The starting design is an 89-residue minibinder that lays two helices against a helical surface of Protein C10 from Perkinsus.

Target: MSSSTTSTSAQNQPPKPMPKLTLEQAREAIDLCISKVKEPENRQRFEDIVTELEKEQDPMIKMQKRMTTLLPAVQEVLGDSIKHFGFDTDSQSIMNGIMQIQSYSLTDPIVANGMTKIMRAMGGDFSAILEEDDDECEEVE

Starting design: EEEEEEEEEEEIIELLIELIEVLREFKRDMDILYRVFLRMLAAAAGSGGASSSSFSSALSQFLSLYLYLYLRYSNRIVRILFRLRRRRR

Computed backbone of the complex, before any changes:
């Protein structure tokens, strides 16, 4: 059982190369993420988390609460939004997929606008996602 | 003509001030996150059963929250940079 299986098993395991998102796939992921954040259960979850975080006056304890409450909720929604593109559900795979999308936001206004809506919603500000246009267009400009 | 250039310079200055404020806020949150991370490492070491998995878990949580904060602040930074790029023309 020690015949170097461990040292070379990574090759023999079905290595799941990290998916590469195209711009169109990044836009699809953003649309799906916005849809998931708008779901009443997710919206309530983020609102509850942010309300509890805002009560905390100690910045150290507030950051710890972000780590234990906000971060898992963010990773669940983001992971669900990119899962069908082949990303694993582990934290590093989810964050890699999101970084790919963020890289497109540097040059693509549609991706940048969608990321803004998502990040504001995860911080408790659903006005950009729920309102039809005006405030979000003004901010993007 | 000279008045238009002065207004453009004032707007650029305001955008640079906004950028500095965003970066200052980001640094403050990063300093706080780093102190939280050190507290987690100290707790893992002080448990007497410290293992590489405990330290790896703390590191993974730190990196994930760092990336979340980076994403949150980067939207503000990208918007400012887009406006600055327009003004430099």
């Amino acid at each position: 059982m020690s015949s170097s299986t461990t040292s070379t098993s990574a090759q023999n395991q079905p290595p799941k190369p990290m998916p590469k998102l195209t711009l169109e796939q990044a836009r699809e992921a953003i649309d799906l993420c916005i849809s998931k954040v708008k779901e009443p259960e997710n919206r309530q979850r983020f609102e509850d988390i942010v309300t509890e975080l805002e009560k905390e006056q100690d910045p150290m304890i507030k950051m710890q609460k972000r780590m234990t409450t906000l971060l898992p909720a963010v990773q669940e929604v983001l992971g669900d939004s990119i899962k069908h593109f082949g990303f694993d559900t582990d934290s590093q795979s989810i964050m890699n997929g999101i970084m790919q999308i963020q890289s497109y936001s540097l040059t693509d206004p549609i991706v940048a606008n969608g990321m803004t809506k998502i990040m504001r919603a995860m911080g408790g500000d659903f006005s950009a996602i729920l309102e039809e246009d005006d405030d979000e267009c003004e901010e993007v400009e | 003509e000279e008045e238009e250039e002065e207004e453009e310079e004032e707007e650029i200055i305001e955008l640079l001030i906004e950028l500095i404020e965003v970066l200052r806020e980001f640094k403050r949150d990063m300093d706080i996150l780093y102190r939280v991370f050190l507290r987690m490492l100290a707790a893992a070491a002080g448990s007497g059963g410290a293992s590489s998995s405990s330290f790896s878990s703390a590191l993974s949580q730190f990196l994930s929250l760092y990336l979340y904060l980076y994403l949150r602040y980067s939207n503000r930074i990208v918007r400012i940079l887009f406006r600055l790029r327009r003004r430099r023309r």

The binder's first helix rests on target M60, M63 and M67, while its second runs along a largely nonpolar stretch from target M63 to M115. All structures and binding effects here are computed by a model, with none measured in a laboratory. Each round alters the incumbent, the best design so far, and substitutions always name binder residues.

Binder L65 lies against target M63, R66 and M67. Does L65V make a worse binder?

Result: Yes, it is predicted to bind worse. Valine keeps target M67 and gains L71 but loses M63 and R66, probably because it is too short to span the patch.

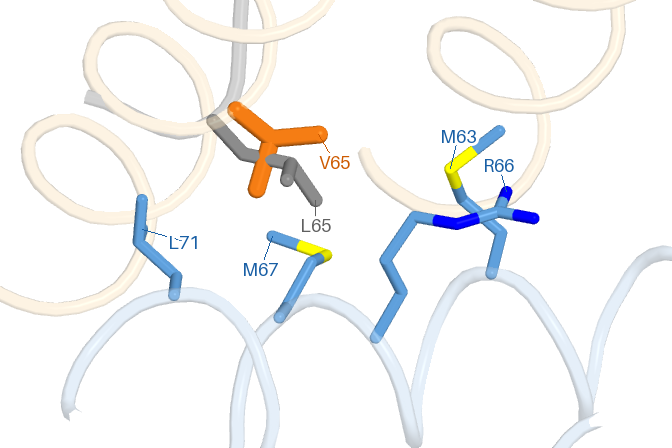
L65V beside target M63, R66, M67 and L71, with the old side chain gray, the new one orange and target residues blue. Here and below, any dashes link polar atoms that lie close in one sampled model; the text follows the consensus of the predictions, so the two can differ.

Binder L71 sits on target I98 and Q102, while binder R72 and R79 graze target M119 and E139, respectively. Is L71Y/R72M/R79H tighter or looser than the incumbent?

Result: Far looser, by prediction. The model finds no reliable placement. Tyrosine may crowd the leucine's site, though any of the three substitutions could contribute.

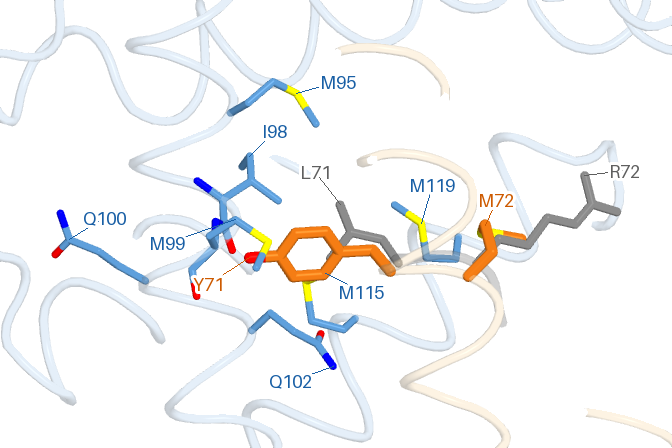
L71Y/R72M laid onto the earlier pose, near target I98, Q102 and M119.

Binder Y70 rests on target M99, between the contacts made by binder L65 and L71. Does L65V/Y70D/L71I reduce the hold?

Result: Yes, the predicted hold falls sharply, with no dependable pose. L65V is already unfavorable alone, and a charged aspartate against methionine plausibly adds to the cost.

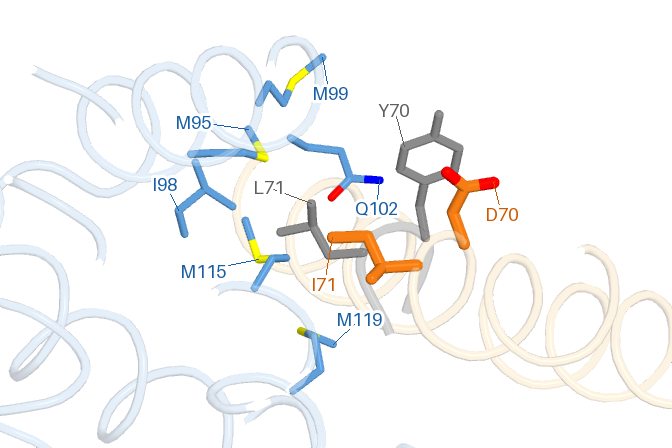
Y70D/L71I near target I98, M99 and Q102.

Binder S64 touches target L71 and hydrogen-bonds to Q75 and S91. Binder Y68 meets target L70 and V74, and binder I77 has no steady partner. What comes of S64K/Y68W/I77A?

Result: No meaningful shift is predicted. Lysine gives up the hydrogen bonds, while tryptophan contacts target R66, L70, L71 and M119. Losses and gains may cancel.

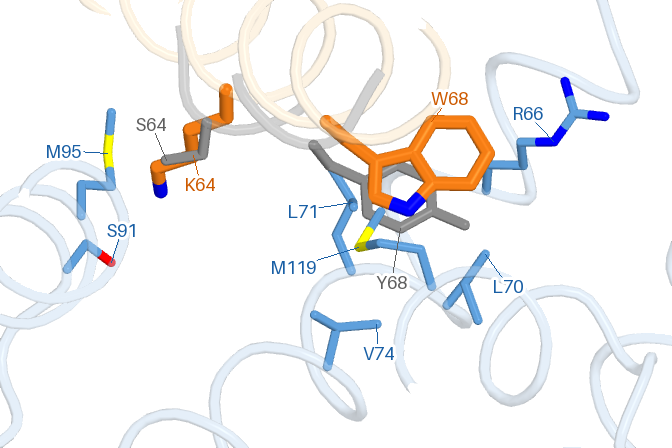
S64K/Y68W among target R66, L70, L71, S91 and M119.

Binder N75 lies against target M115 and T116. Is binding worse after N75V?

Result: No, it is predicted to be far better. Valine keeps both neighbors and adds target M119. A nonpolar side chain likely suits these methionines better than an amide, which must shed water to sit there. This variant becomes the incumbent.

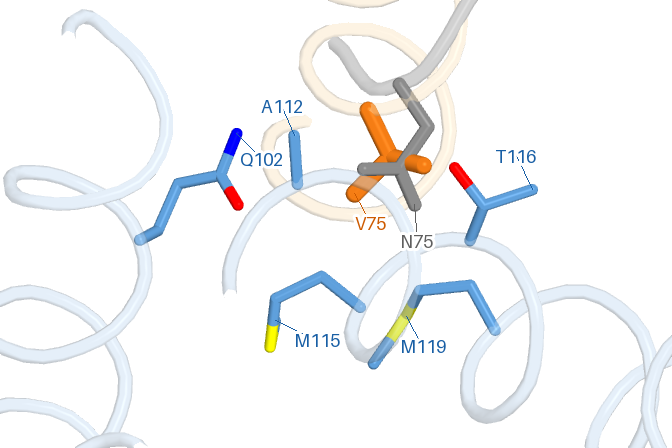
N75V beside target M115, T116 and M119.

Binder L65 now contacts target M63 and M67, binder L67 meets target M95, and binder R72 brushes target M119 and G123. Is L65M/L67W/R72T tighter or looser?

Result: Tighter, the model predicts. Methionine adds target R66 and L71, tryptophan spreads over target L71, Q75, L78, M95, I98 and M99, and threonine only skims target M119. Binder D29 gains a salt bridge to target R66, while binder S64 loses its hydrogen bond to target Q75. Fuller nonpolar packing probably helps, but no single substitution can take the credit. All three join the incumbent.

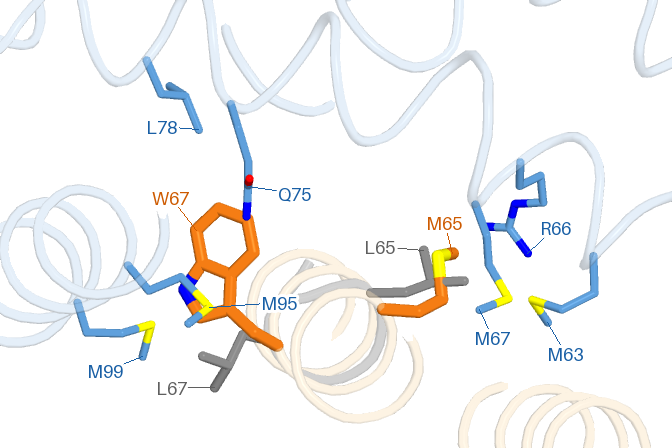
L65M/L67W among target M63, R66, M67, L78, M95 and M99.

Binder F82 covers target L106, T107, P109 and A112. Does F82H loosen the grip?

Result: No, the modelled grip is about the same. Histidine keeps target P109 and hydrogen-bonds to the backbone of S105, perhaps making up for lost packing.

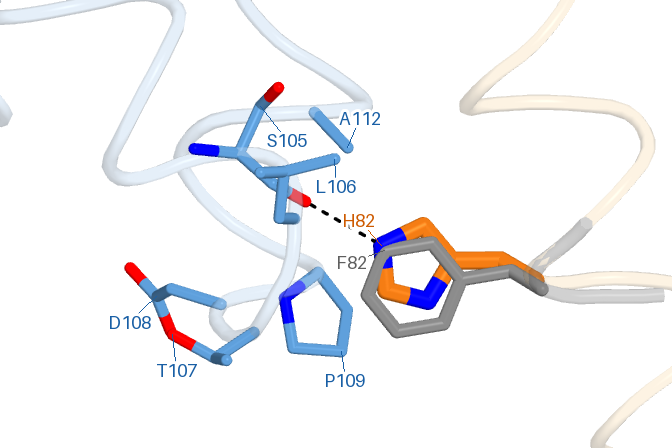
F82H near target S105, L106, P109 and A112.

Binder L69 grazes target M63 and R66, binder Y70 rests on target M99, and binder V75 meets target M115, T116 and M119. What follows from L69W/Y70V/V75K?

Result: A large predicted reduction, with no trustworthy pose. Lysine brings charge to a nonpolar patch, a likely cost, although its effect cannot be separated from the others.

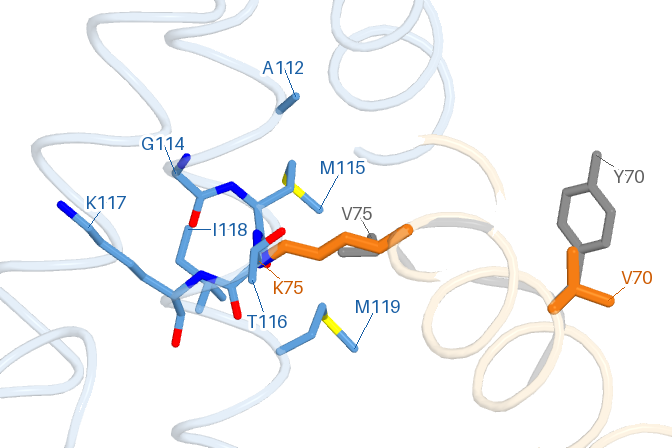
Y70V/V75K laid onto the earlier pose, near target M115, T116 and M119.

Binder L33 contacts target M63 and M67, binder S64 now only skims the target, and binder L71 meets target I98, Q102 and M119. Does L33V/S64K/L71R bind worse?

Result: Yes, far worse in the prediction, which settles on no convincing pose. Since S64K is tolerated in another combination, suspicion falls on burying arginine or shortening binder L33.

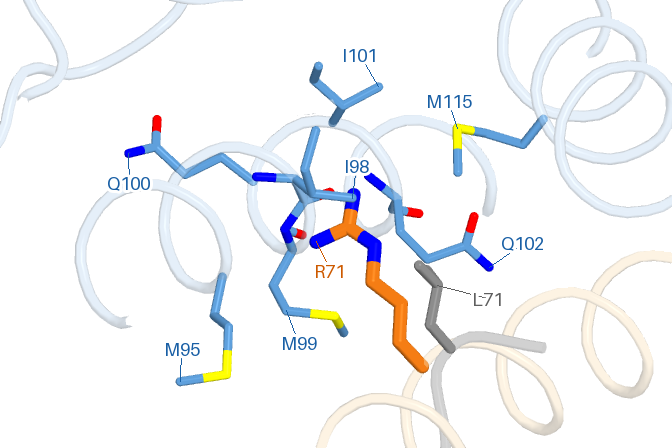
L71R laid onto the earlier pose, near target I98, Q102 and M115.

Binder M40 lies on target M67, binder S64 grazes target L71, Q75, S91 and M95, and binder R79 brushes target T116. Is M40L/S64K/R79G tighter or looser?

Result: Neither, as predicted affinity roughly matches the incumbent's. Lysine settles against target L71, S91 and M95, leucine makes only glancing contact, and glycine makes no steady contact. These positions appear forgiving.

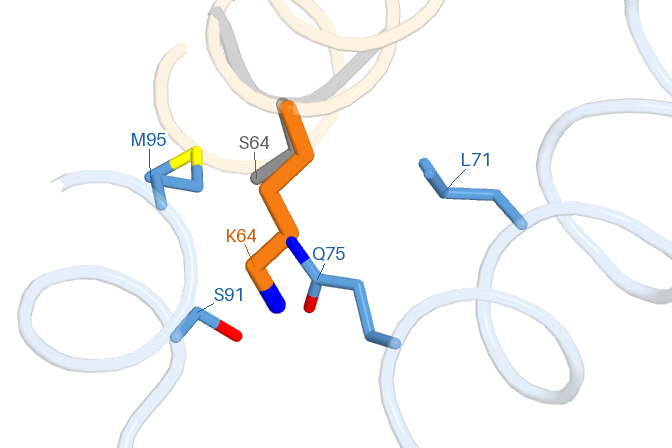
S64K beside target L71, Q75, S91 and M95.

Binder A44 has no lasting target contact. Does A44L weaken the hold?

Result: No, the computed hold is essentially unaffected. Leucine finds no partner either, and small contact shifts elsewhere seem to matter little.

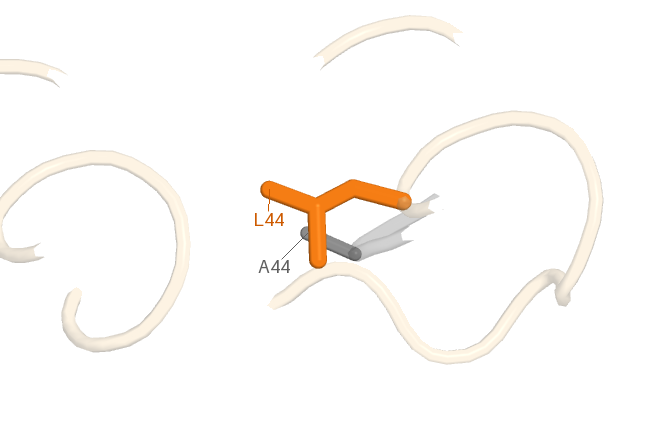
A44L, with no target residue close enough to draw.

Binder Y68 now touches target L70, L71, V74 and M119, while binder S64 skims target S91 and its neighbors and binder F82 covers the region around target P109. What does S64K/Y68W/F82H do?

Result: Little changes in predicted binding. Tryptophan trades target L70 for M122, while lysine and histidine repeat their contacts from the incumbent's earlier variants. Exchanging contacts apparently brings no net gain.

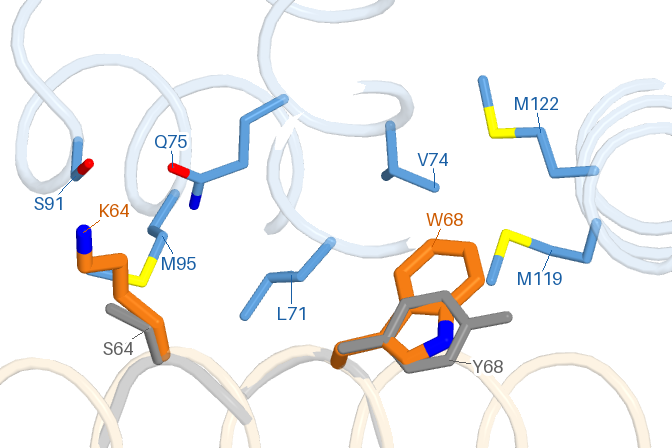
S64K/Y68W among target L71, V74, S91, M119 and M122.

Binder W67 spans the target from L71 to M99, whereas binder L81 and R87 lack steady partners. Is W67F/L81A/R87A a worse binder?

Result: No, it is expected to bind about equally. Phenylalanine retains target M95, I98 and M99, and binder S64 regains its hydrogen bond to target Q75. Tryptophan's extra reach may therefore be dispensable.

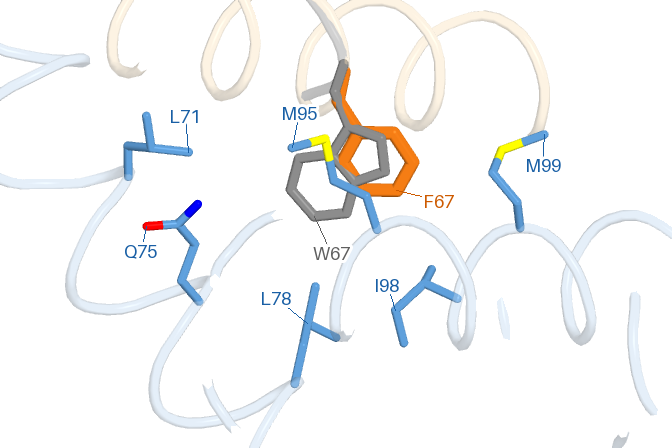
W67F among target L71, Q75, L78, M95, I98 and M99.

Binder Q61 just brushes target M67. Is Q61A tighter or looser?

Result: Neither, according to the prediction. Alanine brushes the same residue, suggesting that the amide contributes little.

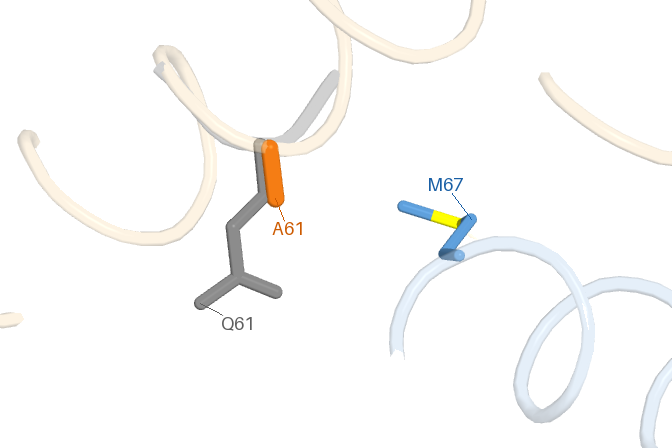
Q61A beside target M67.

Binder R83 makes no steady contact with the target. Does R83K reduce the hold?

Result: No, the predicted hold stays much the same. Lysine preserves the charge and is likewise unengaged. Binder R79 comes near the like-charged target R120 without evident cost.

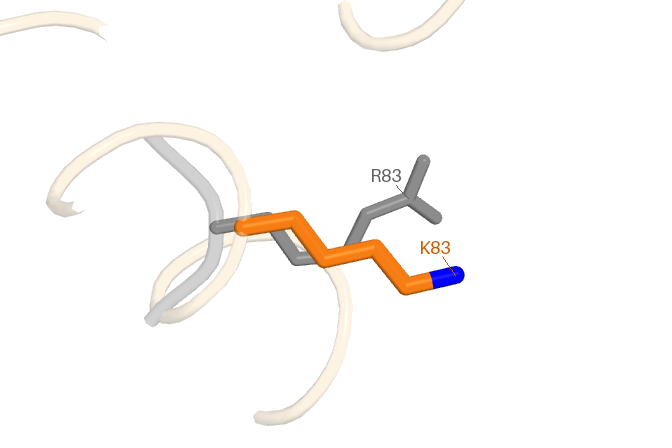
R83K, with no target residue near enough to show.

Binder R35 rests on target M60, binder S64 grazes target L71, Q75, S91 and M95, and binder F82 covers target L106, T107, P109 and A112. What is the outcome of R35K/S64L/F82S?

Result: A large reduction in predicted binding. Lysine keeps target M60, but serine loses the whole patch that phenylalanine covered. Leucine contacts target L71, Q75 and M95, while binder W67 loses target L71, Q75 and L78. The missing ring, crowding of the tryptophan, or both could be responsible.

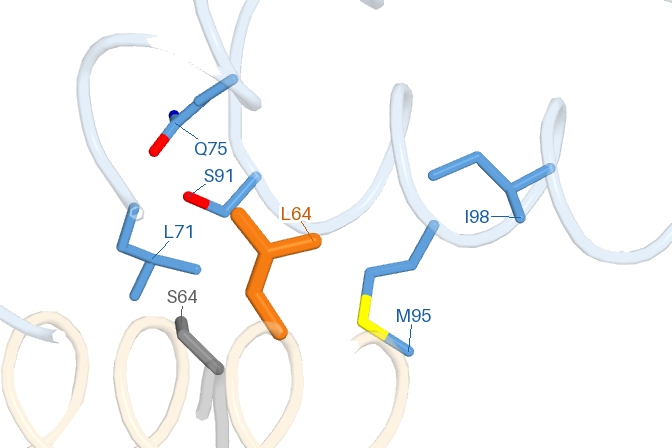
S64L beside target L71, Q75 and M95.

Binder K27 has no steady target partner. Is binding worse after K27E?

Result: No, it is predicted to be about the same. Glutamate also stays clear of the target, which likely explains why reversing the charge matters so little.

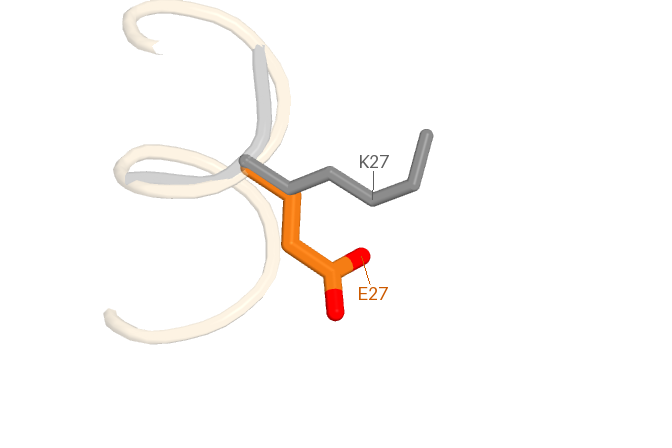
K27E, with no target residue within drawing range.

Binder I32 lies against target P59, M60 and M63. Is I32T tighter or looser?

Result: Neither, since modelled affinity stays level. Threonine keeps all three contacts, perhaps because it branches much as isoleucine does.

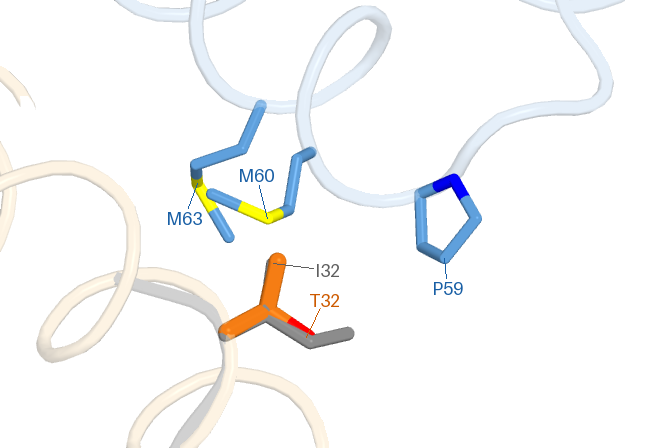
I32T beside target P59, M60 and M63.

The best design overall is the incumbent carrying L65M/L67W/R72T/N75V. It is predicted to bind far better than the start, with a confidently modelled interface.

Final design: EEEEEEEEEEEIIELLIELIEVLREFKRDMDILYRVFLRMLAAAAGSGGASSSSFSSALSQFLSMYWYLYLTYSVRIVRILFRLRRRRR

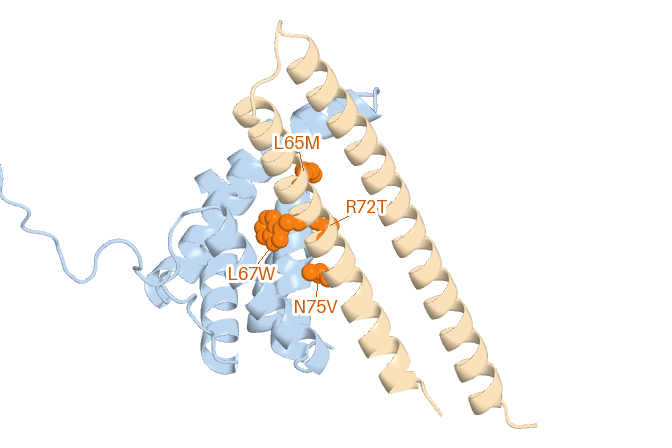
The final complex, with the target pale blue, the binder pale orange and side chains that differ from the start as orange spheres.

What does this target want from a binder? The predictions favor nonpolar side chains along its methionine-rich surface. The clearest case is valine at binder position 75, against target M115, T116 and M119. They also favor methionine or leucine over valine at binder 65, and a ring at binder 67, tryptophan or phenylalanine, over target M95, I98 and M99. Binder 68 accepts tyrosine or tryptophan, and binder 82 accepts phenylalanine or histidine near target P109. On the first helix, binder positions 32, 33 and 36 cover target M63 and its neighbors, with binder D29 pairing with target R66.

The predictions also favor keeping binder Y70 and L71, since every variant replacing either fares far worse, though always with other substitutions present. On similarly mixed evidence, they argue against charge at binder 70, 71 or 75, and against combining leucine at 64 with serine at 82. The changes tried at binder 27, 44, 61 and 83, which have little or no target contact, leave predicted binding about where it is.